How does a small helical protein grip a surface made largely of short side chains, exposed backbone and carboxylates? That is the problem posed by this patch of strands and loops on a porin domain-containing protein from Oceanospirillaceae. All structures and binding effects described here are computed, and none has been measured.

The target: MKKSLIALAVAGALTAPMIAQADATLYGSFRIGLQQESDVNGVDGTDRELDVADQSSRVGIKGDVDLGLDGTKGLFHWEANVSTADSNSYGATTGSGKSMFGERLAYIGAQGDWGKALIGRQYHPHYLLIQAPTNVFNPSSGDYGERFNLGNTYHKRTDNTIAYYSPSMNGFTFIAGAVVGSTGDDSDNSFDETVDGYNIAGVYTANNFTVAASYGDVESADAPAGDDSKEVWGLSAKYTMDALELMAKYEEADTETAGANTAEESVWELAARYTVGDTSFYGRYSDYEDDVTGLDLDQFGLGIQQKLGNGRVFLEHVNNDGDDTQAGDRTVAGYRLDF

The starting 94-residue minibinder: GLYEDIEDLLKIEDQEELFNKVTKYMYRIAEKVENEKVRNVIYPAIYNLYLIYQKGKKNPKDFDREKFKRITRKFIKMAEQYEEANGVKFADKL

Predicted starting complex, target first:
């Protein structure tokens, strides 16, 4: 009896702080696949390699914090990529500087009836509203060929970001974001401004239908050959009807270097997902064009996913076709476990 | 200026002559561009013109003349913007 009471008290003490922090959630997703590529960079007859590849495994912690304010709570979210198949995926690419962890999210904020404000490394509003809806593939397949998401890496997860999300007003939400901070002009040729970029966006959701629009100015902080600026705007739509989801996006971007428009890019995508029980079938077609260079690239991909409780298996094939070094094929058979 | 010169070249009917003279003109402009990022636009632009030319070489009906003109005109427009922004005149040096 005394050992059982002590064991119960210890278990209670170990769980009581976690229960008292029930607003904090530890989570993760371990994702590994077999991957094969052909015609890499558009070069016919390049070797096909079957490889064990990480599919963006991750761990994180997120939650709410009592601020002692009526109607307003604190938020936090930390998330890291975790190397699974290749222990040197993050940090320095060679030598002793390699890391098992890569940065994904690191932000704090506040939320109440007035909306939500976030500061730190977070998903950029343009990515969330415009690019994510058509991102139906797992990361290795979905990120194959970087041209189909305009605005380079700035538009996915961005450091030094402040964002405000309004409350929903009859289905409408307004979003504004800014990337804050300047490295100055003394060491790296970046713009010498307090605000390095901004975005305004809106999303409307009614029943089975969501549409969004986004506009922003995106600047490269480390342009080695001169200043770059990029204006990016986009539209997205999603329609859900029972087992079927249909998604579309359109984006345009203009790049200016030394007073000249060096790229005039456009992308459109159509995607669909059909779910029957624990099985999903999905596909996407993407078209990229640069009017300045005449560069063309398109993508077609198909996938199937089977849920197995808190796990899943998937098979995906993506073809990038065009006269560009990003052309090629990728096939992935993957396995994912969530917790 | 650059616009008038290129529009004259784009009137050439012979596909090989058109390709050779247009790309030569574009390369001569690029050689005078000091900014490396702006100069480097020449490489994908010429590559895409070359692919159009190669398709037309295999089958003359496959020469996408409208796309050829579009790429060329966009490159020239970019070059004219560079001239205005940087106080240079490429046409005087060609």

The binder presents helices 3 and 4 to the site. Each round mutates a binder residue in the best design so far and is judged against that design.

The first round tests p.Asn48Arg in helix 3, where asparagine hydrogen-bonds to the backbone of target Thr293 and touches Gly294. Introduced into this binder, the mutation is predicted to be neutral and is not kept. Arginine gives up the hydrogen bond but lies against Gly294 and Leu295, perhaps an even exchange.

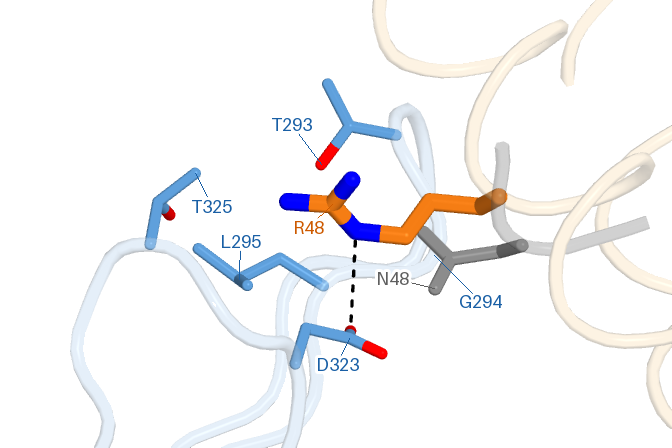
The p.Asn48Arg site near target Thr293, Gly294 and Leu295, with the old side chain gray, the new one orange and target residues blue. These views use one predicted model apiece and draw its polar contacts as dashes; the text goes by what most predictions agree on, which may be fewer bonds.

Next, p.Tyr82Phe removes the hydroxyl from a helix 4 ring that rests on target Ala258. Its computed annotation is affinity-neutral, and tyrosine stays. Phenylalanine makes the same contact, suggesting that the hydroxyl contributes little.

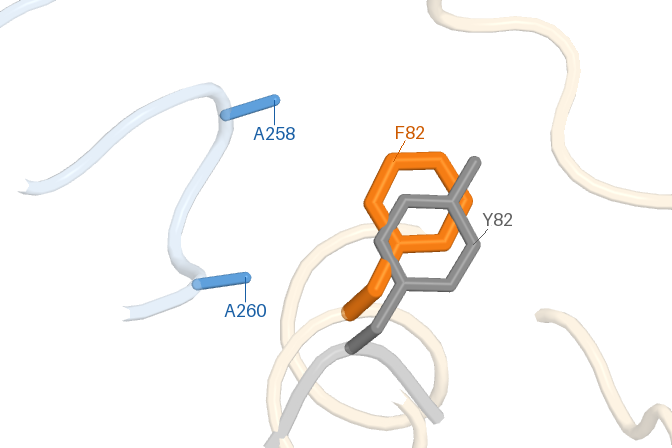
The p.Tyr82Phe site with target Ala258 and Ala260.

In helix 3, p.Pro44Arg replaces a proline touching target Thr293. Once it is introduced, the modelled interaction strengthens, and this becomes the best design so far. Arginine keeps that contact, although it sits near the like charge of target Arg147. Binder Asn48 now also leans on Thr293, while Lys67 touches Gly294 and hydrogen-bonds to its backbone. Removing proline, which cannot donate a helical hydrogen bond, may let the helix settle better.

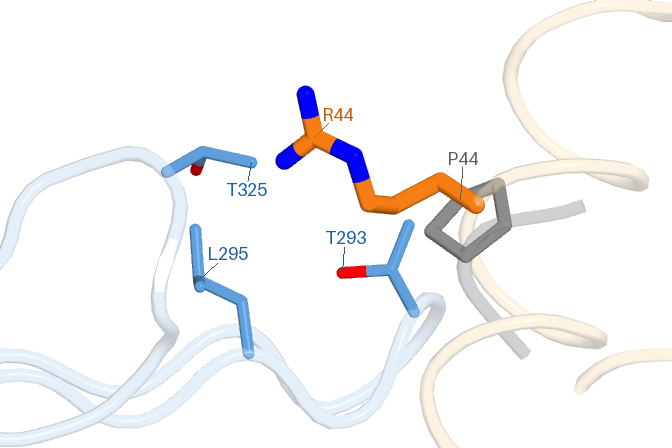
The p.Pro44Arg site with target Thr293, Leu295 and Thr325.

With p.Ile71Phe, a ring replaces the helix 4 isoleucine lying against target Gly294. For binding, it is predicted to be strongly detrimental and is dropped. Phenylalanine still meets Gly294, but binder Lys67 loses its hold there and Met78 shifts from target Thr262 to Ala260. The bulkier side chain probably displaces the helix, a cost that a new salt bridge from binder Arg70 to target Glu289 does not repay.

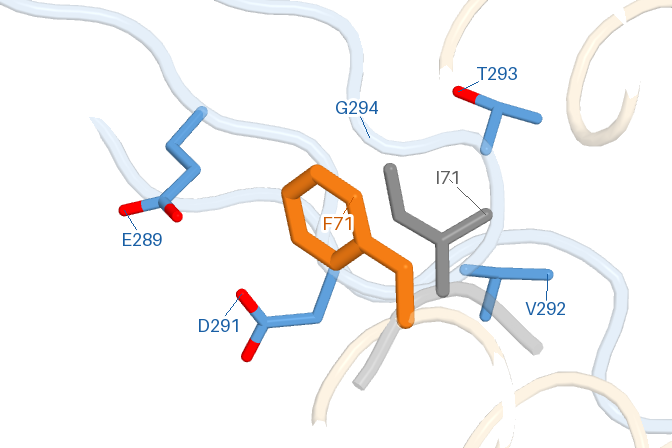
The p.Ile71Phe site with target Glu289, Thr293 and Gly294.

Further along helix 4, p.Gln81Met changes a residue that touches target Ala260 and Asn261 and hydrogen-bonds to the latter's backbone. According to the model, binding is essentially unaffected, so glutamine remains. Methionine keeps the packing without the hydrogen bond, which therefore seems dispensable.

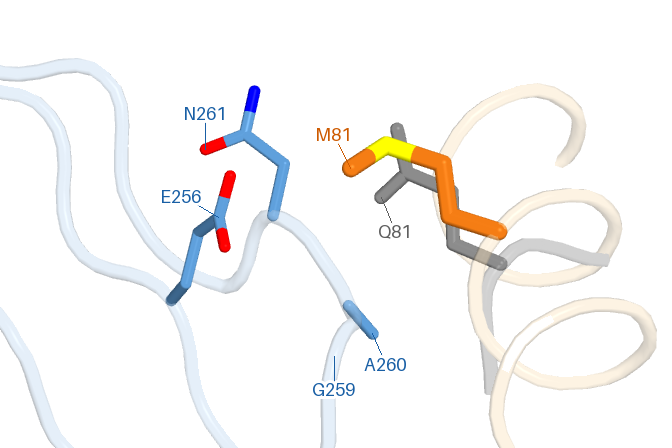
The p.Gln81Met site with target Ala260 and Asn261.

The following round, p.Val41Lys, alters the helix 3 valine that meets target Thr262. The variant is predicted to engage the target less strongly than the best design so far and is discarded. Lysine retains the contact, and binder Lys74 and Met78 gain contact with target Val292. A long, charged side chain may be costly to accommodate where a compact, nonpolar one fits.

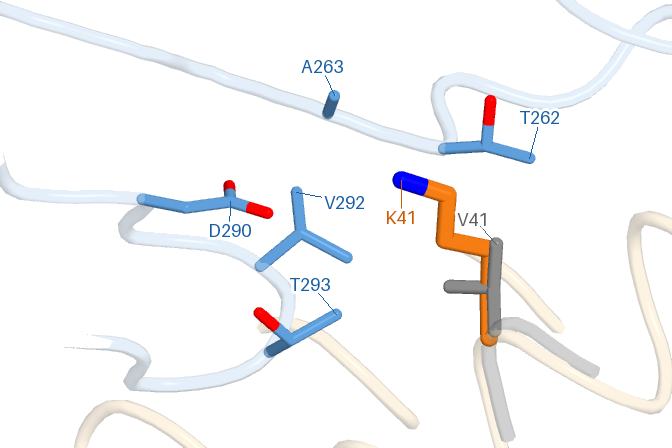
The p.Val41Lys site with target Thr262 and Val292.

A charge reversal, p.Lys69Glu, falls on a helix 4 residue with no lasting target contact. It is a neutral change for predicted binding and is not adopted. Glutamate is equally out of reach, and a salt bridge appearing between binder Lys55 and target Asp323 brings no evident benefit.

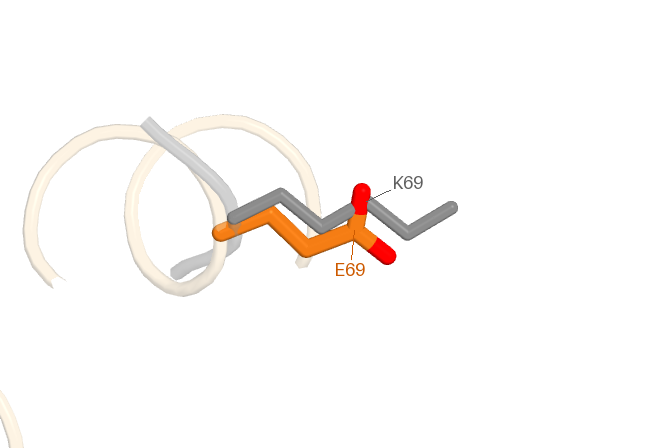
The p.Lys69Glu site, with no target residue close enough to draw.

Back in helix 3, p.Tyr47Asn shortens a side chain that hydrogen-bonds to target Asp324. The prediction classes it as affinity-neutral, and tyrosine is retained. Asparagine makes no steady target contact, while binder Lys37 picks up target Ala225. The lost bond may be worth little because water can replace it.

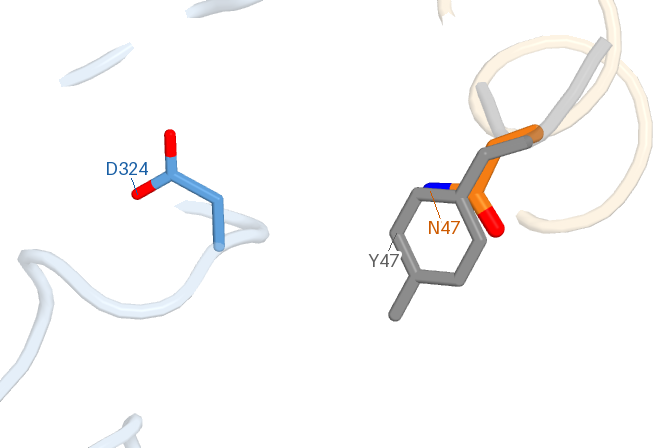
The p.Tyr47Asn site with target Asp324.

In the same helix, p.Ala45Trp enlarges an alanine that only grazes target Val292 and Thr293. With it in place, the computed interaction weakens sharply, and alanine stays. Tryptophan presses on both residues and hydrogen-bonds to the Val292 backbone, but binder Asn48, Lys74 and Met78 lose contacts with target Thr293, Asp291 and Thr262, respectively. The indole seems to act as a wedge, making its own contacts at its neighbours' expense.

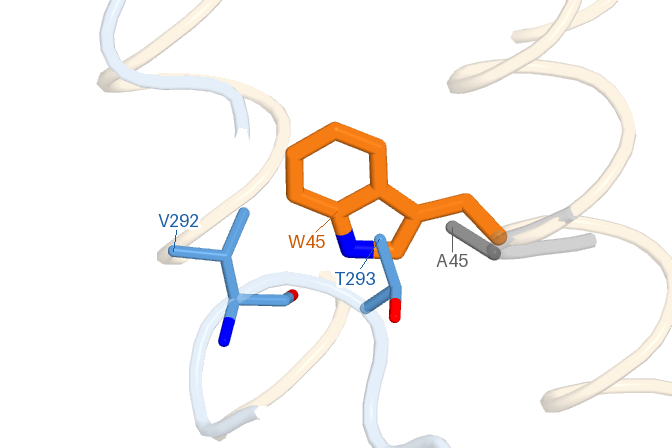
The p.Ala45Trp site with target Val292 and Thr293.

Then p.Glu80Lys reverses the charge of a helix 4 residue that has no steady contact with the target. It is predicted to be beneficial and joins Arg44 in the best design so far. Lysine makes no steady contact either, so direct contacts do not explain the gain. Longer-range attraction to the acidic site is plausible, but remains conjecture.

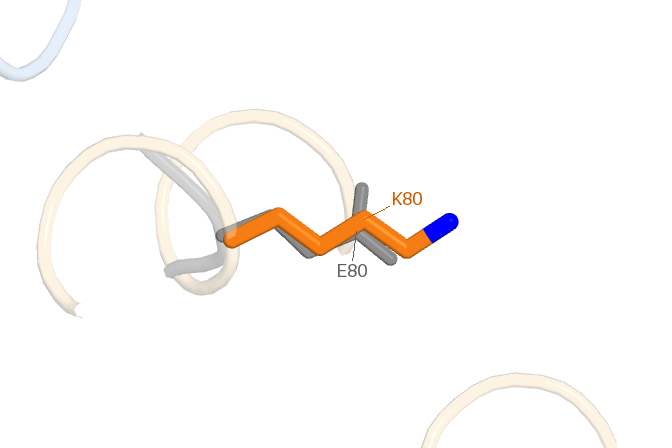
The p.Glu80Lys site, with no target residue near enough to show.

In helix 2, p.Phe19Tyr adds a hydroxyl to a ring that is not in regular contact with the target. The model leaves binding about where it was, and the mutation is set aside. Tyrosine also stays clear of the interface, and a new contact between binder Lys37 and target Ala225 makes no apparent difference.

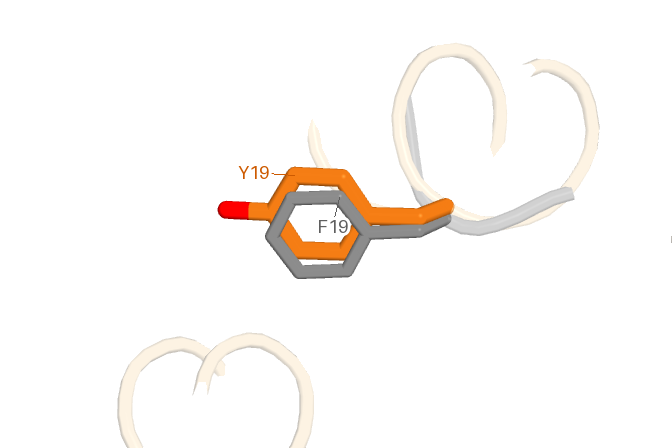
The p.Phe19Tyr site, with no target residue within drawing range.

Near the binder's C terminus, p.Lys93Leu replaces a loop lysine without a persistent target partner. This variant is expected to bind about as strongly as the best design so far and is not taken forward. Leucine finds no partner either, which probably accounts for the indifference.

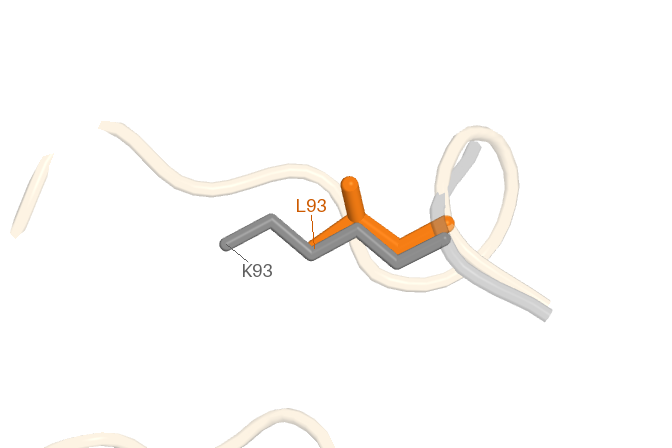
The p.Lys93Leu site, with no target residue close enough to appear.

The mutation p.Arg44Glu revisits the arginine, which in the current model touches target Thr293 and forms a salt bridge with Asp323. The reversal is predicted to be neutral for binding, and arginine stays. Glutamate keeps the Thr293 contact and loses the salt bridge. Since either charge serves, the earlier gain more likely came from removing proline than from ion pairing.

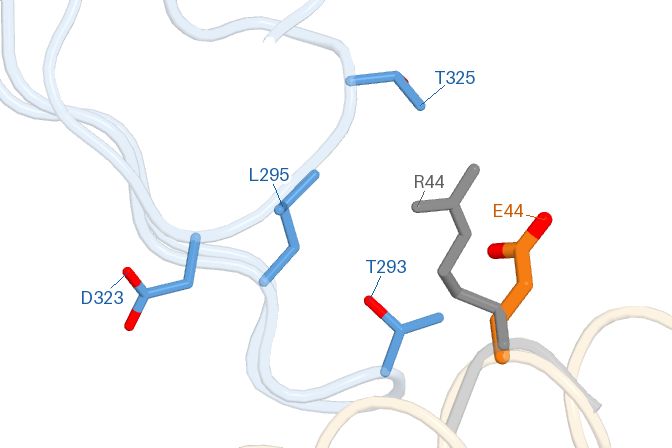
The p.Arg44Glu site with target Thr293 and Asp323.

Next door, p.Ala45Phe again replaces the alanine that brushes target Val292 and Thr293. The computed verdict is strongly affinity-reducing, and it is rejected. Phenylalanine contacts both residues, but binder Met78 again moves from target Thr262 to Ala260, and Lys37 loses its packing against target Asp228. As with tryptophan, the likeliest explanation is too little room for a ring.

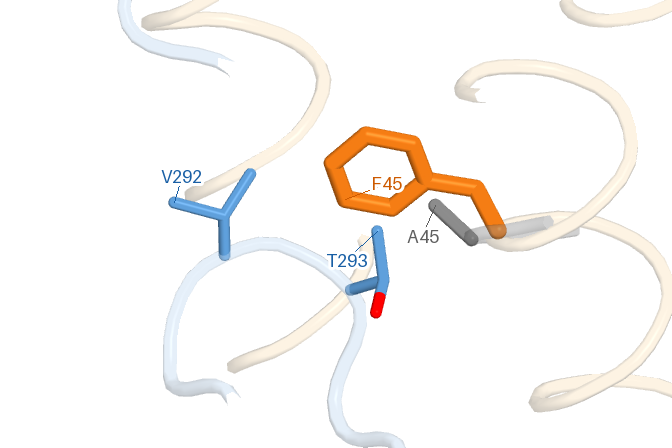
The p.Ala45Phe site with target Val292 and Thr293.

With p.Tyr82Trp, the ring resting on target Ala258 grows larger. Once it is introduced, the predicted interaction weakens, so tyrosine is kept. Tryptophan moves to Ala260, and binder Asn35 also loses Ala258, although Lys77 gains a salt bridge with target Glu264. Given that phenylalanine is tolerated, a six-membered ring appears to fit this loop better than an indole.

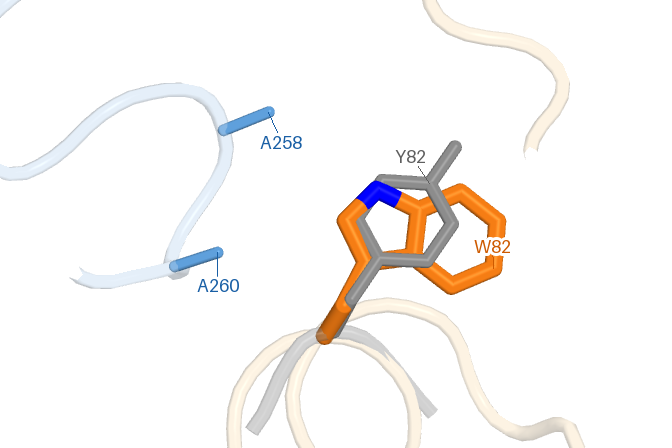
The p.Tyr82Trp site with target Ala258 and Ala260.

Another round, p.Val41Gln, returns to the valine against target Thr262. It is detrimental to modelled binding and is left out. Glutamine keeps the contact and even adds a hydrogen bond to the Thr262 backbone, while binder Met78 gains target Val292. Because uncharged glutamine loses ground as lysine does, length or polarity is a likelier cause than charge alone.

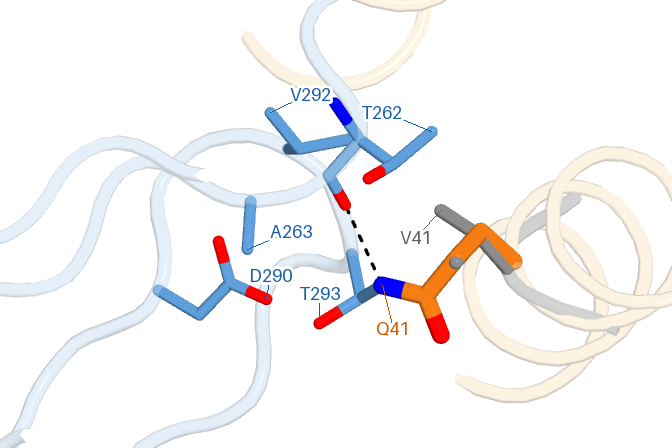
The p.Val41Gln site with target Thr262 and Val292.

In helix 4, p.Met78Val shortens the methionine lying against target Asn261 and Thr262. According to the model, binding scarcely changes, and methionine remains. Valine only skims target Ala260, Asn261 and Val292. This suggests that the lost Met78 contact with Thr262 in the bulky variants at positions 45 and 71 is a sign of disturbed fit rather than the cause of their weaker predicted binding.

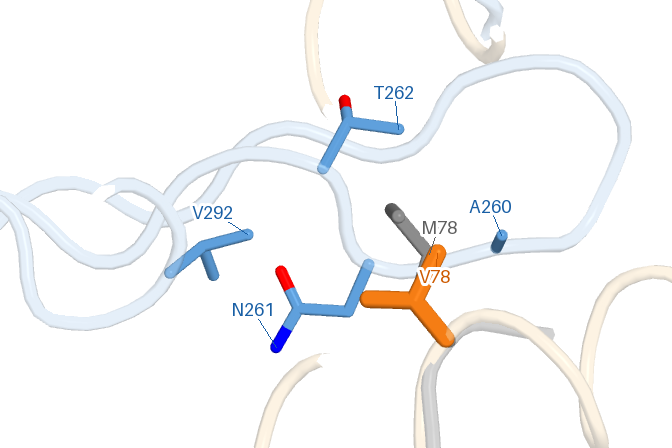
The p.Met78Val site with target Ala260, Asn261, Thr262 and Val292.

The best design overall carries p.Pro44Arg and p.Glu80Lys. It has a confidently modelled interface and is predicted to bind far better than the starting design.

Its sequence: GLYEDIEDLLKIEDQEELFNKVTKYMYRIAEKVENEKVRNVIYRAIYNLYLIYQKGKKNPKDFDREKFKRITRKFIKMAKQYEEANGVKFADKL

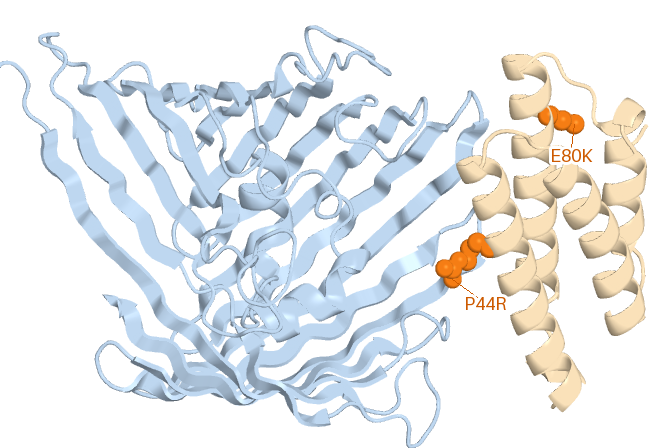
The final complex, with the target pale blue, the binder pale orange and the side chains that differ from the start as orange spheres.

For this target, the predictions favor a close fit of helices 3 and 4 against the segments from Thr257 to Glu264 and from Asp291 to Asp296. On the binder, they favor compact, nonpolar Val41 against target Thr262, small Ala45 beside Val292 and Thr293, Ile71 against Gly294, and tyrosine or phenylalanine at position 82 against Ala258. Position 44 does better with arginine than proline, and glutamate serves about as well. Position 80 prefers lysine to glutamate despite lacking a direct partner.

Binder Lys37, Lys67 and Lys74 pair with target Asp228, Asp296 and Glu264, though these lysines are untested by mutation. Positions 47, 48, 78 and 81 each tolerate the substitution tried. The predictions argue against aromatic rings at 45, phenylalanine at 71, long polar side chains at 41 and tryptophan at 82. On this surface, an added hydrogen bond or salt bridge is not expected to compensate for a side chain that fits poorly.